Target, a bacterial plasmid maintenance system killer protein: MILSFKDKETESFYHSGKSKVFPQEIQKRALLKLDALSYATNTKDLKAPPSNHLEKLSGNLQGFYNILINAKYRIIFKFDTNAYEVSILDYH

Starting design, a 65-residue minibinder: MKRYRRVLKFAKEDDKETGGKYDEEYYRKAAREAKSPGSKFYLGAFADYVRLMKNNPEKLEYYLQ

Modelled complex:
């Protein structure tokens, strides 16, 4: 399960399946990756598929992981048995 | 079935991105090592995609419709 979201846009998108903020072309892929994140109970569960490019972040995002949605968008999250502080961000 | 089809479609897109680099055993191993039933289902569907693409592409096309 996802315990919390970092922002309301990501939270609303996850629960409704729609967003006017995120590009329409990423929405199905993003929901599928959020669904996979909701089932994970260890970050190792997210190492596959390799397109996730699971990484632990540093600097001002220390304590976060990311998985990629595509070349431009990623999901960031903290993890302790479940994902929390989940957000969809532009890669840049 | 609806969720399974969606994950198979995603597996097809992902396989194209990786150039078909990852085989059935890669995904079966990942599914076995995953702890949650949801993760096992998700990764198992990736393994099924690879198996169907190799062994029974007509059945795969049926699932992807």
């Amino acid at each position: 399960m996802i315990l919390s979201f970092k922002d309301k846009e990501t939270e609303s998108f996850y629960h409704s399946g729609k967003s006017k903020v995120f590009p329409q072309e990423i929405q199905k892929r993003a929901l599928l990756k959020l669904d996979a994140l909701s089932y994970a109970t260890n970050t190792k569960d997210l190492k596959a598929p390799p397109s996730n490019h699971l990484e632990k972040l540093s600097g001002n995002l220390q304590g976060f992981y990311n998985i990629l949605i595509n070349a431009k968008y990623r999901i960031i999250f903290k993890f302790d048995t479940n994902a929390y502080e989940v957000s969809i961000l532009d890669y840049h | 079935m609806k969720r399974y089809r969606r994950v198979l479609k995603f597996a097809k897109e992902d396989d194209k991105e990786t150039g078909g680099k990852y085989d059935e055993e890669y995904y079966r191993k990942a599914a076995r090592e995953a702890k949650s039933p949801g993760s096992k289902f998700y990764l198992g569907a990736f393994a099924d995609y690879v198996r169907l693409m190799k062994n029974n592409p007509e059945k795969l096309e049926y699932y992807l419709q």

The site is mostly helical. Binder helix 1 lies along target R29, L32, K33 and D35, while helices 2 and 3 meet the target's A48, P49 and P50. Helix 3 and the loop before it also reach target A36, Y39 and D45.

All structures here are predicted, and every binding outcome is computed from them rather than measured. Each variant is compared with the reference, the best design so far.

## Variant 1

F10Q/D14Q is predicted to impair binding. In the reference, binder F10 rests against target R29, L32 and K33, while binder D14 forms a salt bridge with R29 and a hydrogen bond with target S51. Glutamine supplies neither the ring nor the charge, a likely cost, though the variant has no reliable pose to inspect.

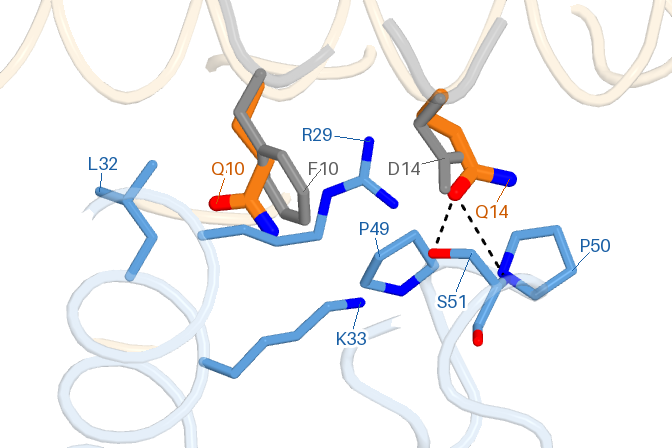
F10Q/D14Q near target R29, L32, K33 and S51, with old side chains gray, new ones orange and target residues blue. Dashes in these pictures mark polar contacts in a single prediction; the discussion ignores those that don't recur across predictions.

## Variant 2

Predicted binding weakens with F10D/D14R. Aspartate replaces the ring beside target L32, and arginine puts a positive charge where the binder paired with target R29. Lost nonpolar contact and repulsion are plausible causes, but the binder's placement is uncertain.

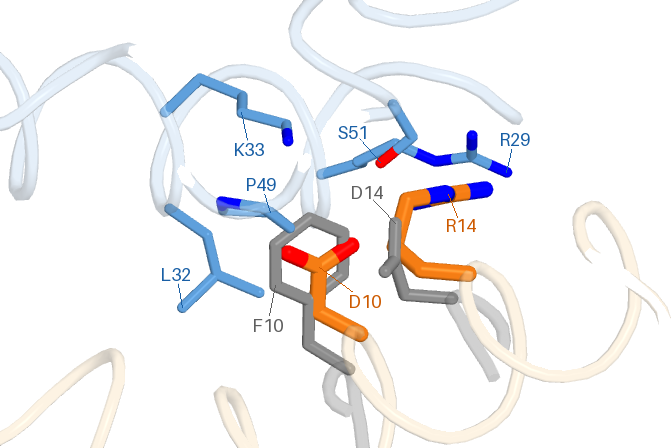
F10D/D14R beside target R29, L32, K33, P49 and S51.

## Variant 3

E13W/Y42Q lowers predicted binding. Binder E13 only grazes target R29 in the reference, whereas Y42, on binder helix 3, covers target A36. Glutamine may cover that small nonpolar side chain poorly, but no dependable pose emerges, and the bulky tryptophan could also be responsible.

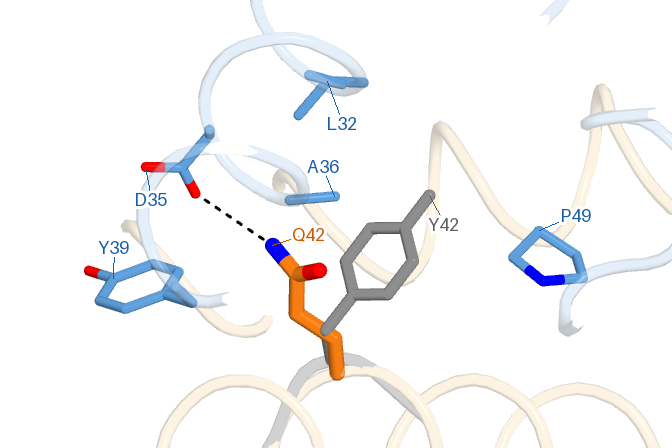
Y42Q with target L32, D35, A36, Y39 and P49.

## Variant 4

D14L/S39G is also expected to impair binding. Leucine cannot reproduce the aspartate's bonds to target R29 and S51. Glycine removes the side chain that met target D45 and may loosen binder helix 3. Both explanations are inferences, since the modelled complex is unreliable.

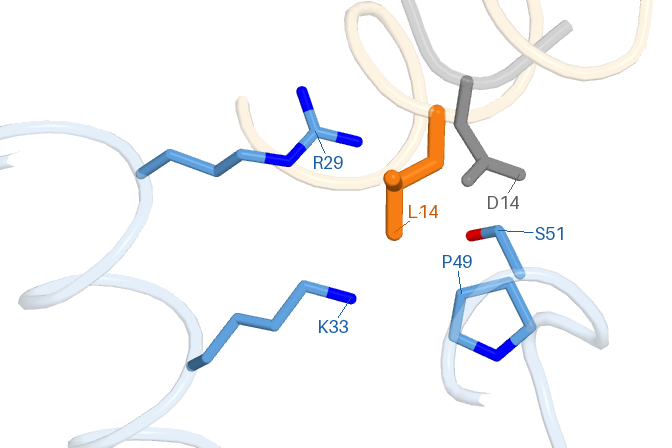
D14L among target R29, K33, P49 and S51.

## Variant 5

With E13K/Y22D, computed binding declines. Lysine brings a like charge toward target R29, and aspartate replaces a binder loop tyrosine that lay against target P50. Aromatic rings suit proline's nonpolar face, so either edit could hurt; the new contacts cannot be assigned with confidence.

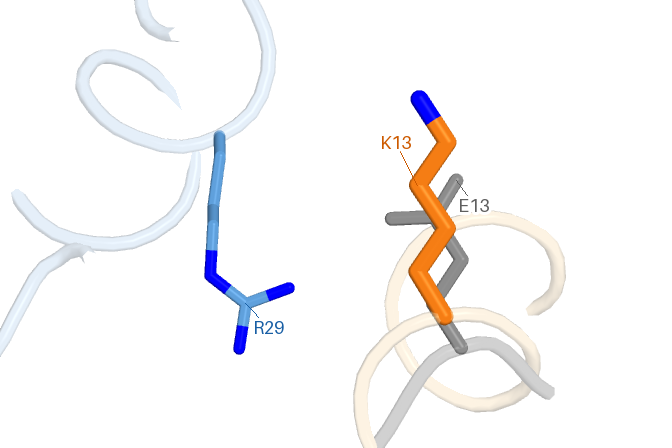
E13K next to target R29.

## Variant 6

R6V/F10L leaves predicted binding about the same, and the starting design remains the reference. Binder V6 touches target L32 as the arginine did. Binder L10 keeps target R29 and L32 but loses K33, and binder S39 gains a hydrogen bond to the backbone of target Y39. Position 10 apparently does not need an aromatic ring.

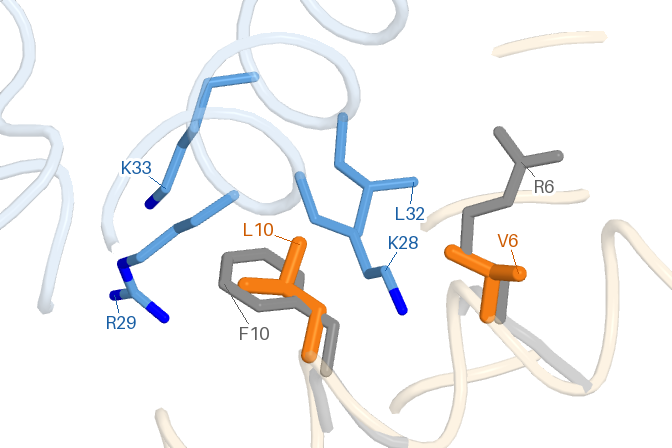
R6V/F10L alongside target K28, R29, L32 and K33.

## Variant 7

F10M/L43V is predicted to improve binding greatly and becomes the reference. Binder M10 contacts target R29 and L32 without the ring's reach to K33, and binder V43 meets target A48 as leucine did. Flexible methionine may fit more comfortably, but the contacts do not explain the gain: binder E17 loses its salt bridge to target R29, and binder R6 approaches the like-charged target K28.

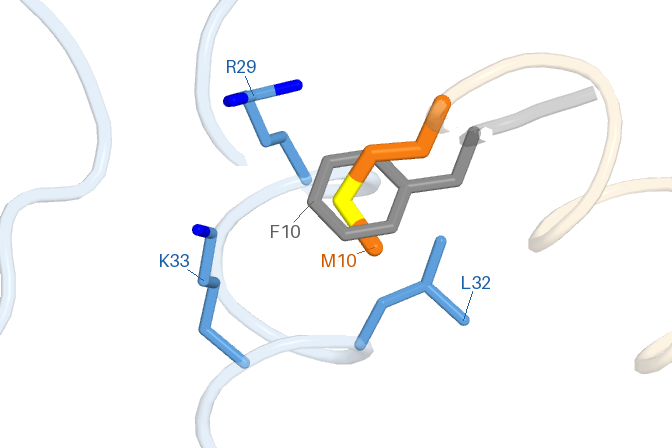
F10M facing target R29, L32 and K33.

## Variant 8

Y27L/Y42L causes a large drop in predicted binding. In the reference, binder Y27 lies over target P49 and P50, and binder Y42 spans target A36, Y39 and P49. Leucine is nonpolar but shorter and not flat, so ring shape may matter at one or both positions. The variant cannot be placed reliably.

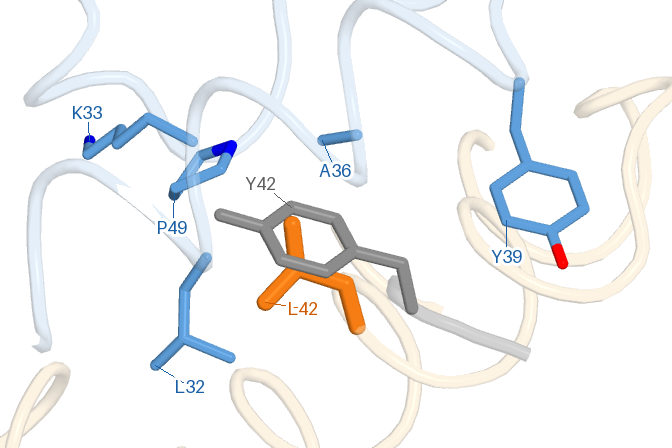
Y42L near target L32, K33, A36, Y39 and P49.

## Variant 9

R3F/S39M improves predicted binding, and both edits carry forward. Binder position 3 trades a hydrogen bond with target Y39 for ring contact with target L32 and D35. Where binder S39 only skimmed the surface, M39 settles against target A36, Y39, A40 and D45. Binder M10 also reaches target K33, although V43 eases away from target A48. Broader nonpolar coverage probably helps, with neither edit isolated.

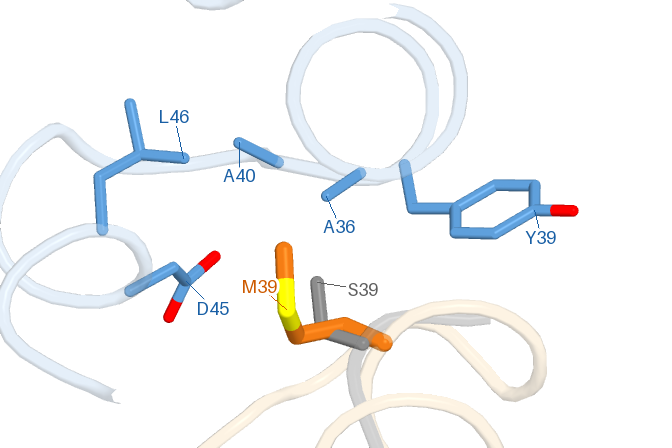
S39M amid target A36, Y39, A40, D45 and L46.

## Variant 10

Modelled binding falls sharply with M10W/F46W. Binder W10 keeps methionine's partners and adds target P49, which binder W46 touches as the phenylalanine did. However, binder D14 loses its salt bridge to target R29, while binder E17 gains one. The larger rings may disturb the fit around R29 despite touching more of the target.

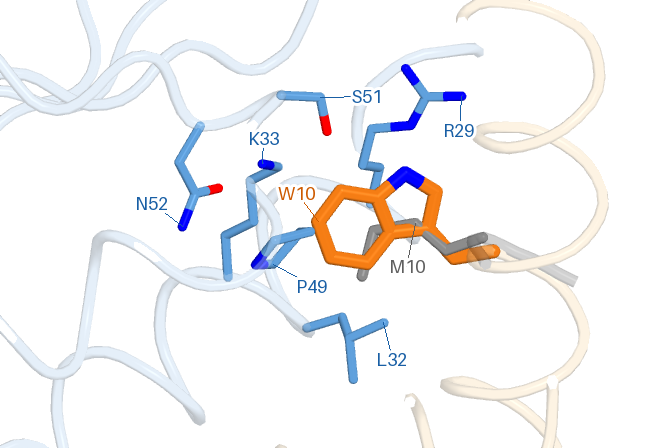
M10W with target R29, L32, K33, P49 and S51.

## Variant 11

M10Q/G38K is predicted to impair binding. Binder Q10 retains target L32 but gives up R29 and K33, whose long hydrocarbon stems probably suit methionine better than a polar amide. Binder K38 leans on target Y39, which glycine scarcely reached, but the pair is still a net loss.

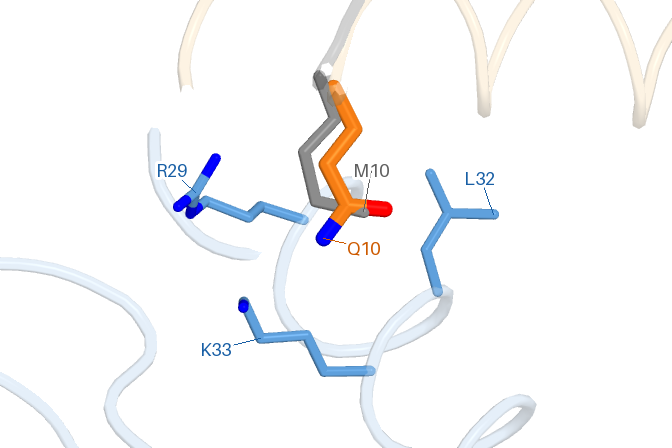
M10Q beside target R29, L32 and K33.

## Variant 12

S36F/F46V strongly impairs predicted binding. In the binder loop, F36 exchanges serine's hydrogen bond to the backbone of target Y39 for contact with target D35, A36 and Y39. Binder V46 loses target P49 and finds no stable partner. The binder shifts, and its F3 and R6 leave target L32. Added loop bulk, the missing ring at 46, or both could drive this movement.

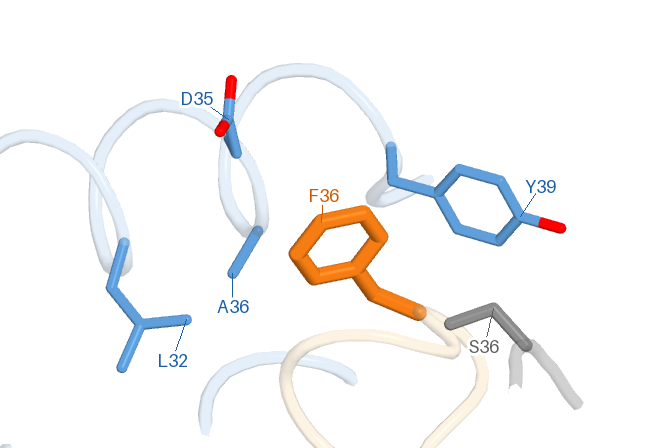
S36F near target L32, D35, A36 and Y39, with the old binder overlaid on the new pose.

## Variant 13

Much weaker binding is predicted for D14I/E17H. Binder E17 has only marginal contact with target S51 and H53, whereas binder D14 bonds to target R29 and S51. Isoleucine can make neither bond and seems the likelier cause, though there is no trustworthy pose to check.

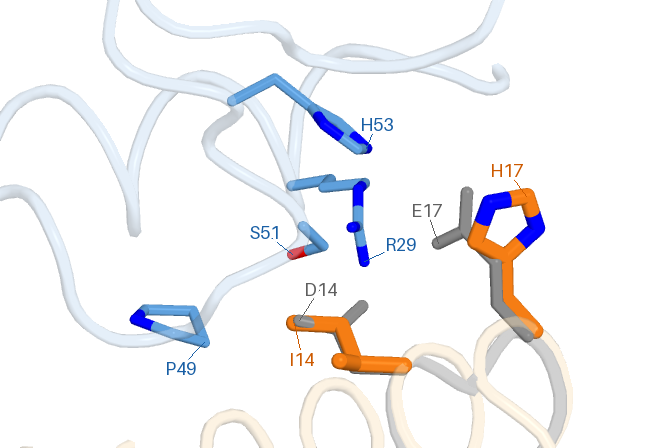
D14I/E17H overlaid on the reference pose, with target R29, P49, S51 and H53.

## Variant 14

M10E/V43M reduces computed binding. Binder E10 forms salt bridges with target R29 and K33, and binder M43 reaches target A48 better than valine did, but binder R6 loses its packing against target K28 and L32. The new ion pairs may not repay the cost of stripping water from a carboxylate beside L32.

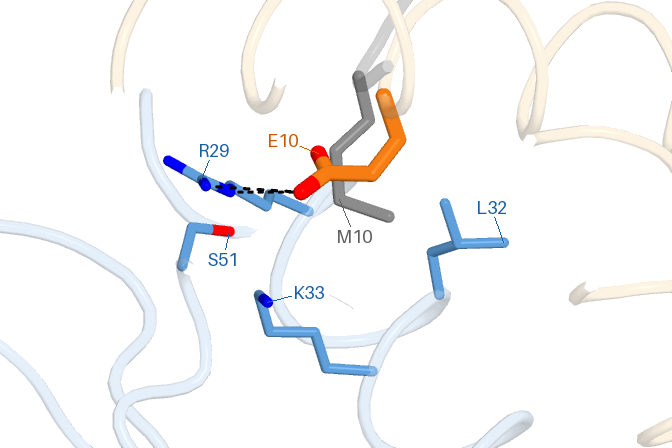
M10E among target R29, L32, K33 and S51.

## Variant 15

S36H/V43L is predicted to improve binding, giving a new reference. Binder H36 rests against target Y39 in place of serine's hydrogen bond to its backbone. The restored leucine at 43 closes on target A48, which valine only brushed, and binder Y26 joins it there. Closer packing at either spot could account for the gain.

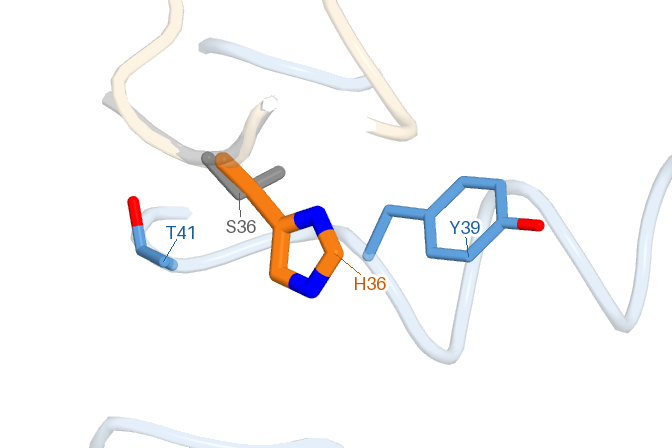
S36H next to target Y39 and T41.

## Variant 16

D14H/F46V brings a large predicted loss of binding. Histidine lacks the negative charge that paired binder D14 with target R29, and valine removes the ring that covered target P49. The pose is too uncertain to interpret, but both losses echo earlier variants.

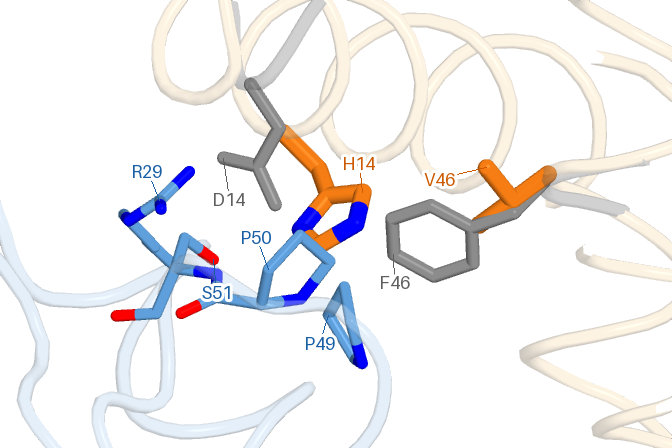
D14H/F46V superimposed on the reference pose, with target R29, P49, P50 and S51.

## What the predictions favor

Variant 15 ranks best overall, with a confidently modelled interface and far better predicted binding than the start. It carries R3F/F10M/S36H/S39M.

Final sequence: MKFYRRVLKMAKEDDKETGGKYDEEYYRKAAREAKHPGMKFYLGAFADYVRLMKNNPEKLEYYLQ

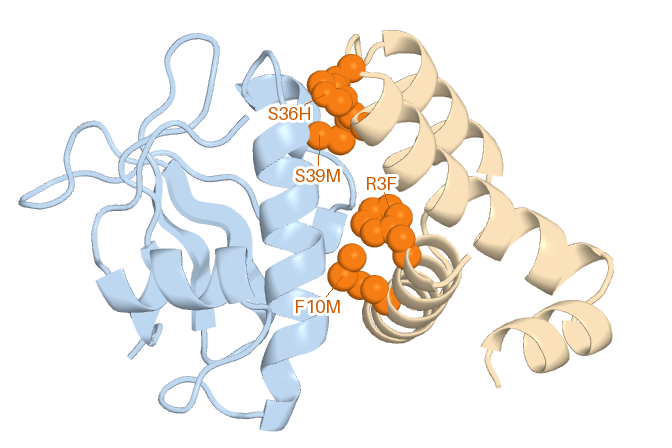
The final complex, with the target pale blue, the binder pale orange and side chains that differ from the start as orange spheres.

Because the edits come in pairs, preferences at single positions are inferred. On binder helix 1, the predictions favor a moderately sized nonpolar residue at 10, with methionine in the best designs, against target R29, L32 and K33. Binder F3 adds further cover over target L32. They also favor keeping binder D14 for target R29 and S51, since every variant replacing it fares worse.

Around target A48, P49 and P50, the favored binder surface is aromatic, made of Y22, Y26, Y27 and F46 with L43 alongside. Near target A36 and Y39, it consists of binder H36, M39 and Y42. The predictions argue against polar, acidic or very bulky residues at binder position 10, losing the carboxylate at 14, and trading the interface's aromatic rings for smaller side chains.